# Mutating a minibinder against a Chloroflexota acetyltransferase

The starting design was a 71-residue minibinder that laid two helices and their connecting loop against its target, the [ribosomal protein bS18]-alanine N-acetyltransferase from Chloroflexota.

Target sequence: MEMKDIPEVVEIDRSSFTLPWTERSYKYEVQENRAARCWVTMVDGRVASMLVLWLIVDEAHIATIATHPQFRRRGFAKQILIKSLVSAREEGALKSLLEVRARHVVAQKIYCDIGFVEVGRRPMYYRDNGEDAVLMTMEDLDGLKYAEGK

Starting design: MSDPENYTPEEVEALLKAYREGPRFVRDLMKEAAQNDIPPEVMDEIYQEIDDLIKLRDFIREARRRLEEKQ

Here is the predicted structure of the unmutated complex.
Amino acid sequence: MEMKDIPEVVEIDRSSFTLPWTERSYKYEVQENRAARCWVTMVDGRVASMLVLWLIVDEAHIATIATHPQFRRRGFAKQILIKSLVSAREEGALKSLLEVRARHVVAQKIYCDIGFVEVGRRPMYYRDNGEDAVLMTMEDLDGLKYAEGK
Amino acid sequence: MSDPENYTPEEVEALLKAYREGPRFVRDLMKEAAQNDIPPEVMDEIYQEIDDLIKLRDFIREARRRLEEKQ
């Protein structure tokens, strides 16, 4: 992700989340946050998907991920996840964590398909509607070798 | 954390348990900051917490290594 991508990333964020990040926050993540690894998938000069990962000690935390509505259901979410996690593993990440809405079963299936497993729940985590978060982890990023061929 | 040689297996496990919660706490702080436009000085405190967690991890690894040497 480069600074020129941020306007399209903000549009994807606003169309995907009820609690969006600001343009200034994405600029900070790209330019200033030492822990951040910011990713996009480009299709015909357009941003198809985006991901921000935080590398905290030896853990890769998926901070946000979304696919542009016109590019959904084409595997771009899975692709950007695998690429970002392989890169984080090369930087010393041993495991990955994320939180996902309990009702977002499509996203949960994508995470399961690449090796995430449910390890807990945070009740009423999402303030907009009181929805639980499902906590998912990939405890050993070496498992990505089995997912990379898909 | 003065000397990793003086830690029992139970003490090392307690440190490991406390360490495990650290990265998630940092993640929660970063997520709140990203949603609310972070001031730079808040991020300095977050980076200091990451550095402290690295030191704690390294201490735990050394304490475990020394316990294994005493087998």

Every structure and every verdict on binding here came from computation, not measurement. Target residues are marked as such, and all others belong to the binder.

Helix 1 ran across the target's strands, where P23, V26, R27, M30 and K31 covered the patch around target W54 and I56. Nearby, R27, D28 and E32 formed salt bridges with target E99, R122 and R127, respectively. A34 rested against target W21, and the loop's D37 hydrogen-bonded to target T22 and S25. On helix 2, M43 and Y47 met target Y28, while L53, I54 and R57 gathered around target V57. Y19, R57 and R61 all reached target D58.

## A34W and R57K

The candidate carrying A34W and R57K ranked far lower than the starting design, its parent. It could not be placed reliably on the target. A34 had sat against target W21 and S25, where tryptophan may not fit, but R57K also altered a salt-bridging partner of target D58.

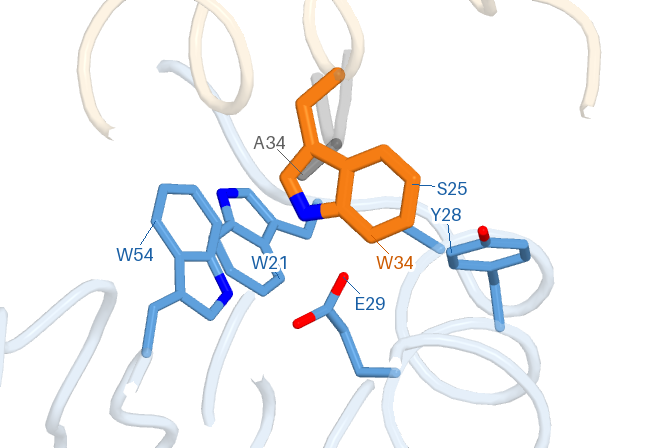
A34W near target W21, S25 and W54, with the old side chain gray, the new one orange and target residues blue. The close-ups each come from a single predicted structure, whose polar contacts are dashed; a bond that most other predictions lack is treated as absent in the text.

## I38H and I54V

With I38H and I54V, predicted affinity increased greatly, and this candidate became the parent. I38 had made no lasting contact, whereas H38 lay against target S25, Y28 and E29 and hydrogen-bonded to the glutamate. Q35 also gained contacts with target L19 and P20. V54 still touched target V57, though R57 lost its salt bridge to target D58. Histidine's polar ring plausibly suited this partly polar helix face, but neither mutation was tested alone.

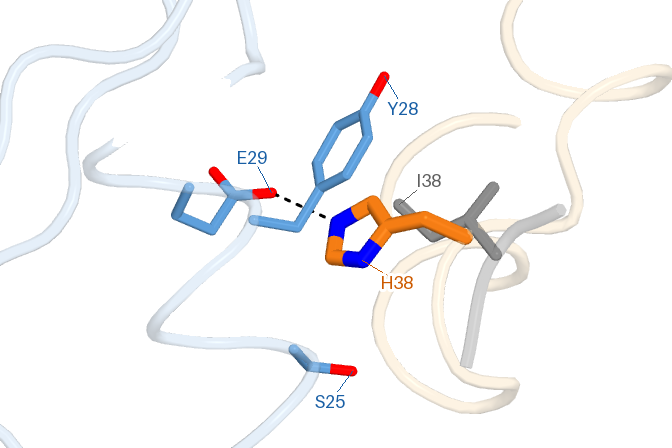
I38H beside target S25, Y28 and E29.

## D28E, H38M and Y47L

Combining D28E, H38M and Y47L gave a poorer predicted binder. M38 only grazed target R24, giving up the histidine's contacts. L47 lay against target N33 and R34 without tyrosine's hydrogen bond to target Y28, and E28 kept the same charged neighbors. The loss at position 38 seemed the likeliest cause.

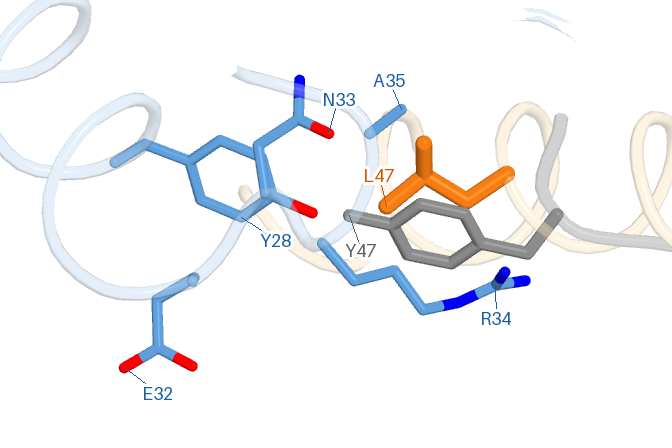
Y47L among target Y28, N33 and R34.

## K31Q and A34G

By the model, K31Q with A34G was much less likely to bind. In the parent, K31 touched target W54 and paired with target E99, but Q31 met target Y125 instead. G34 lost alanine's contacts with target W21, S25 and W54. Glycine may also have loosened the end of helix 1, since hydrogen bonds from Q35 and D37 disappeared.

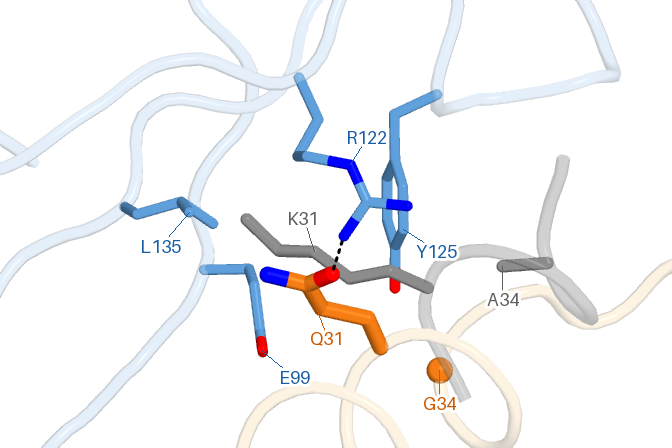
K31Q and A34G with target E99 and Y125, the old binder overlaid on the new pose.

## D37H and I50V

D37H and I50V were predicted to destabilize the complex substantially. H37 kept the hydrogen bond to target T22 but not the one to target S25, and Q35 let go of target L19 and P20. V50, like isoleucine, only brushed target I56 and V57. This suggested that the compact aspartate fitted the start of the target helix better than a ring did.

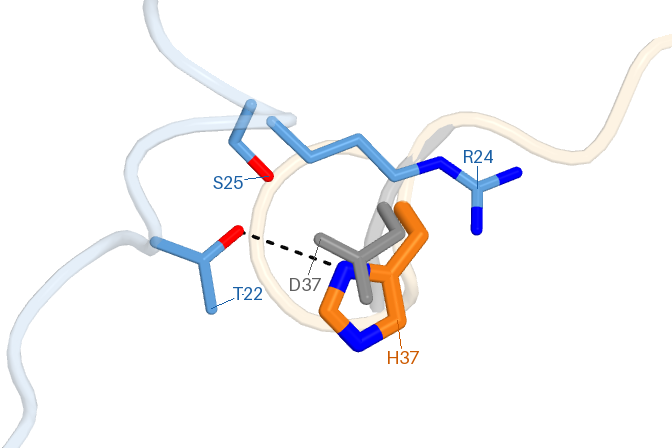
D37H next to target T22, R24 and S25.

## Y19F, L53I and R57I

The Y19F, L53I and R57I candidate ranked far below the parent. Lacking a hydroxyl, F19 lost the hydrogen bond to target D58. F19 and I57 both touched target I56 and V57, while I53 fell out of contact. The binder also shifted and lost hydrogen bonds to target P20 and T22, which the added hydrophobic contact apparently could not offset.

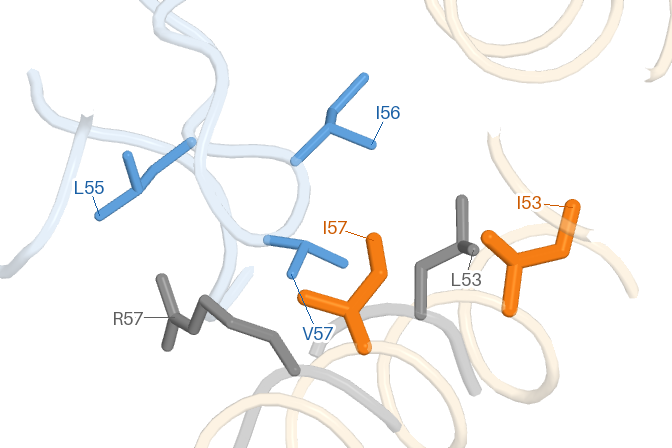
R57I and L53I near target I56 and V57, the old binder overlaid on the new pose.

## R27E, M30R and Y47T

Predicted affinity decreased sharply with R27E, M30R and Y47T. No dependable binding arrangement emerged. In the parent's geometry, E27 would face target E99, formerly arginine's salt-bridge partner, and R30 would bring charge to methionine's place on target W54. Either could have been costly, as could removing the ring beside target R34.

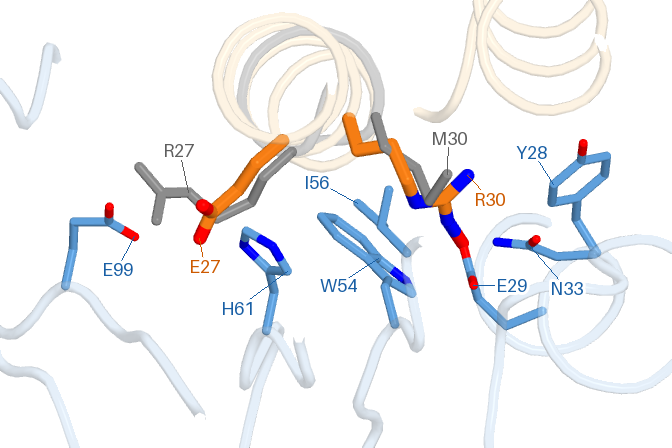
R27E and M30R with target W54, H61 and E99.

## R27Q and Y47E

R27Q together with Y47E ranked lower. Q27 hydrogen-bonded to target H61 but no longer reached target W54 or E99. E47 formed a salt bridge with target R34 while D51 lost its own, so the candidate seemed merely to swap one ion pair for another while giving up aromatic packing.

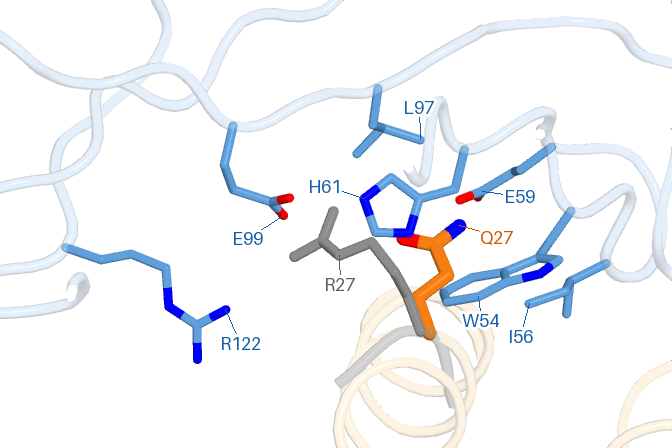
R27Q among target I56, H61 and E99.

## L53V and R61E

L53V and R61E produced a much poorer predicted binder. Its position on the target was uncertain. R61 had paired with target D58, so a glutamate there may have been repelled, and shortening L53 may have weakened packing against target V57.

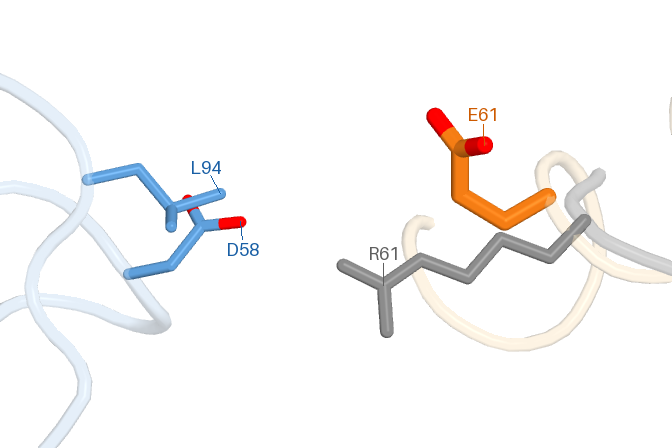
R61E near target D58 and L94, the variant overlaid on the parent's pose.

## R27N, K31F and D37R

R27N, K31F and D37R made binding far less likely, by the model. There was no trustworthy complex to inspect. The mutations removed both R27 and K31 as partners of target E99 and put a positive charge near target R24, either of which might explain the drop.

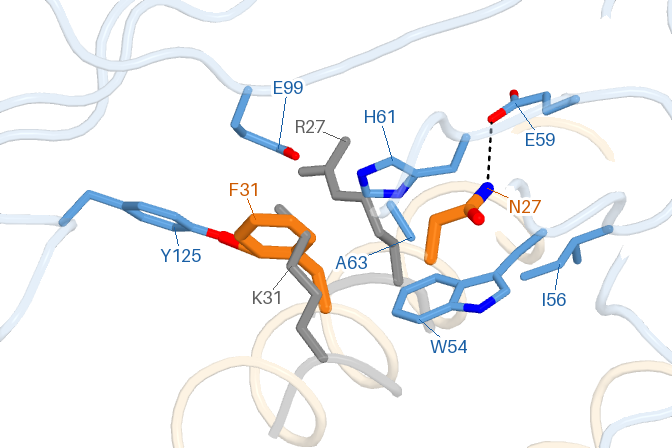
R27N and K31F with target W54, H61 and E99.

## D28F, E32S and H38Q

Predicted affinity decreased with D28F, E32S and H38Q. None of the new side chains held a consistent contact. Helix 1 lost its salt bridges to target R122 and R127, and the loop lost histidine's hold on target S25, Y28 and E29. The costs could not be separated.

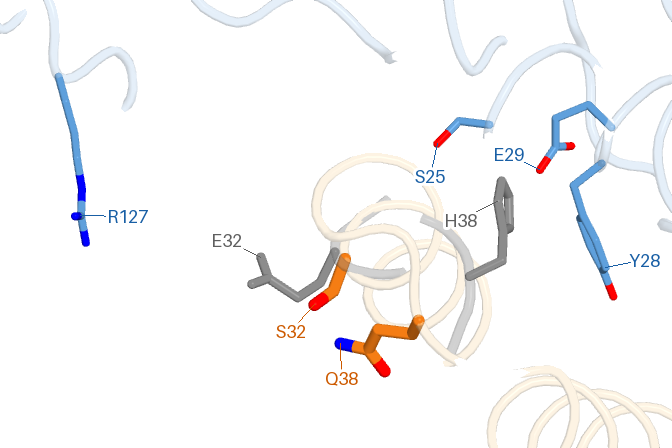
H38Q and E32S with target Y28, E29 and R127.

## D28Q, M43L and D51A

The candidate with D28Q, M43L and D51A ranked far lower. The model found no convincing placement for it. D28 and D51 had paired with target R122 and R34, respectively, so neutralizing them plausibly cost each helix an anchor. M43L may also have disturbed packing against target Y28.

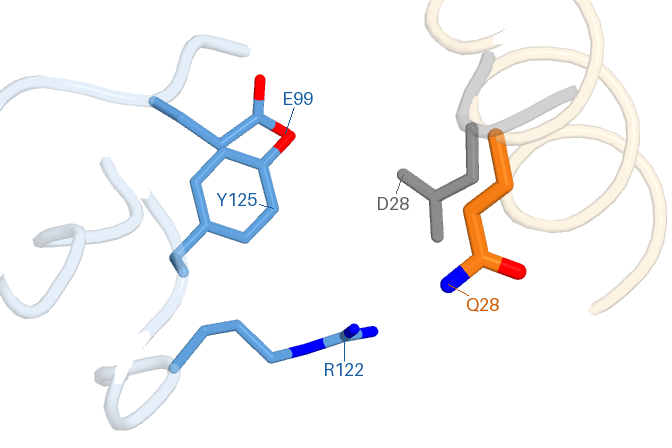
D28Q near target E99, R122 and Y125.

## A34L, M43W and Y47E

A34L, M43W and Y47E were predicted to destabilize the complex strongly. L34 still touched target W21 and W54 but lost the backbone hydrogen bond to target S25, and neighboring Q35 and D37 lost hydrogen bonds too. W43 stayed on target Y28, and E47 paired with target R34. Extra bulk may have lifted the end of helix 1.

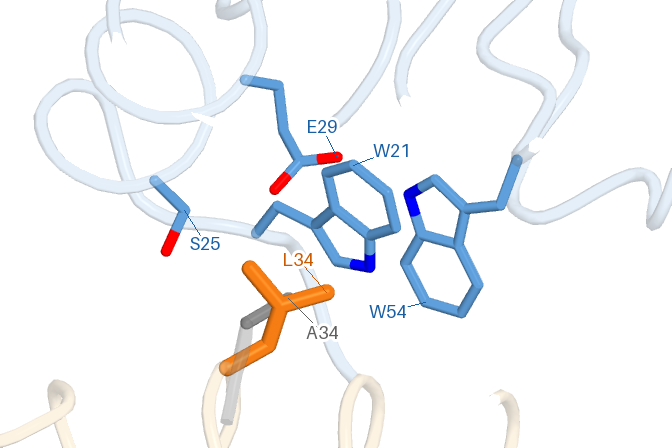
A34L among target W21, S25 and W54.

## M30L, H38A and R61E

A far poorer predicted binder resulted from M30L, H38A and R61E. L30 retained contact with target W54 and added target I56, but A38 and E61 both disengaged, and K31 lost its salt bridge to target E99. Those losses probably outweighed any benefit from the leucine.

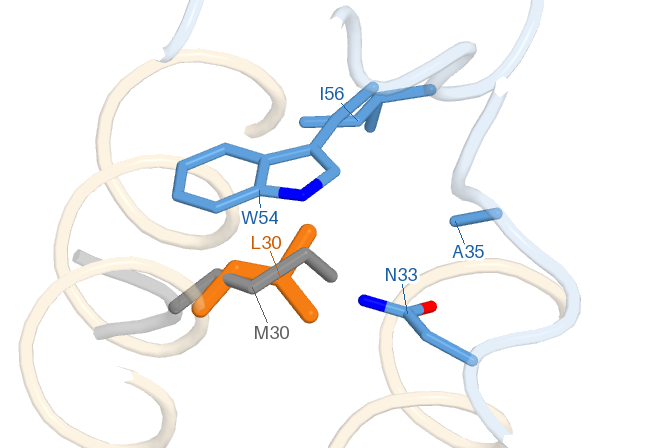
M30L beside target W54 and I56.

## Y19W and M30E

With Y19W and M30E, predicted affinity fell steeply. The binder had no well-defined place on the target. A carboxylate would likely be a poor substitute for methionine against target W54, and tryptophan lacks the hydroxyl that Y19 could offer target D58.

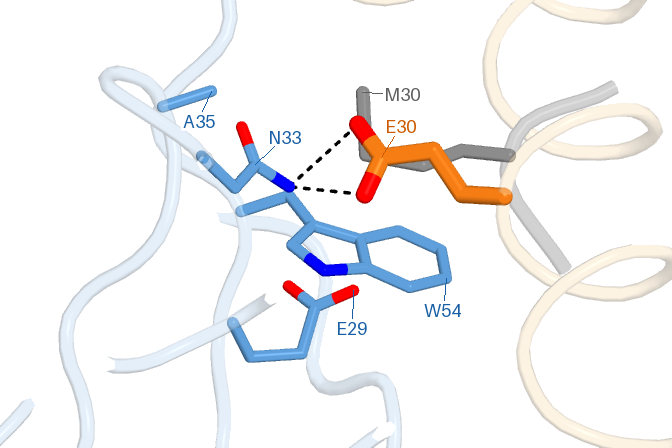
M30E near target E29, N33 and W54.

## K31R and M43L

K31R and M43L ranked far below the parent. R31 kept lysine's contacts with target W54 and E99 and added hydrogen bonds to target Y125 and the backbone of target A63. L43 remained against target Y28. The contacts did not explain this result.

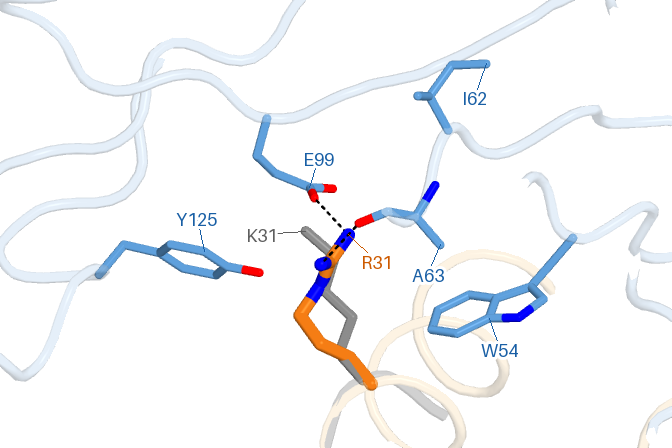
K31R among target W54, A63, E99 and Y125.

## P23I, R27A and Y47F

P23I, R27A and Y47F gave a better predicted binder, which became the parent. I23 kept proline's contacts with target I56 and E59. A27 touched only target H61, and F47 lay against target N33 and R34 without a hydrogen bond to target Y28. The salt bridges from R27 to target E99 and R61 to target D58 disappeared, as did L53's contact with target V57, so none was indispensable here. Better helix formation or less burial of polar groups might have helped, but no single mutation could be credited.

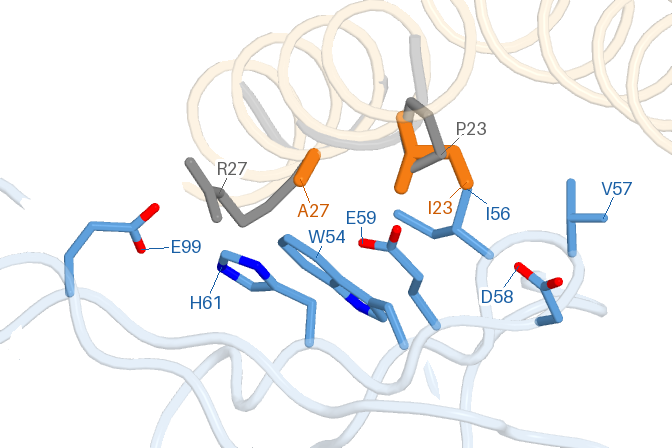
R27A and P23I with target I56, E59, H61 and E99.

## R24M and K70R

R24M and K70R left predicted affinity essentially unchanged, and the parent was retained. M24 removed a like-charge pairing with target R122 but only skimmed that residue and target L97, E99 and L135. Position 70 held no stable contact with either side chain. Reduced repulsion and reduced packing may have balanced out.

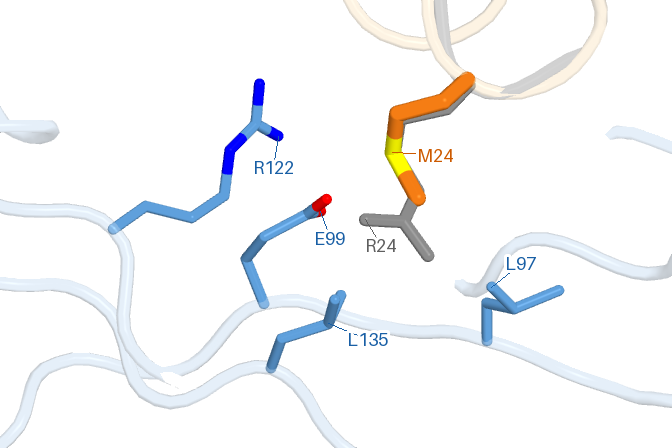
R24M near target L97, E99, R122 and L135.

## The final design and what the target wants

The best design carried P23I, R27A, I38H, Y47F and I54V. It ranked far higher than the start, with a confidently predicted interface.

Final design: MSDPENYTPEEVEALLKAYREGIRFVADLMKEAAQNDHPPEVMDEIFQEIDDLVKLRDFIREARRRLEEKQ

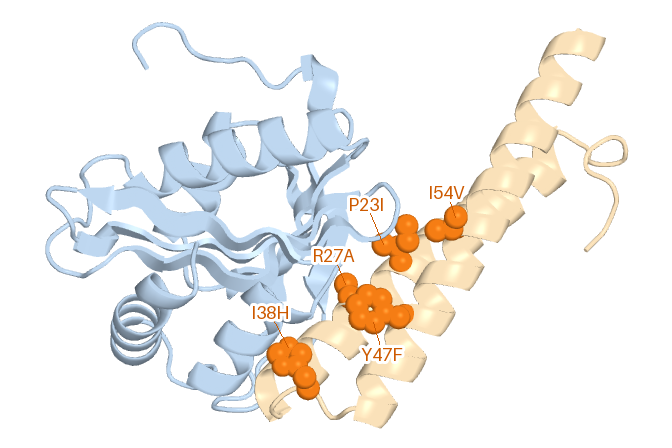
The final complex, with the target pale blue, the binder pale orange and side chains that differ from the start as orange spheres.

Because mutations always came in groups, the preference at each position is an inference. On helix 1, the predictions favored nonpolar residues at 23, 26 and 30 over target I56 and W54, lysine at 31 for target E99, and alanine at 34 against target W21 and W54. Alanine sufficed at 27. In the loop, they favored aspartate at 37 for target T22 and S25, and histidine at 38 for target Y28 and E29.

On helix 2, they favored methionine at 43 against target Y28, an aromatic ring at 47 beside target R34, and an aliphatic residue at 54 on target V57. The favored polar pairings were Y19 with target D58, D28 with target R122, E32 with target R127, and D51 with target R34.

The predictions argued against charge at 30, glycine or bulk at 34, glutamate at 47 or 61, and replacing K31, D37 or H38. Even conservative mutations that added hydrogen bonds could rank far lower, so a richer set of contacts did not by itself mean a better predicted binder.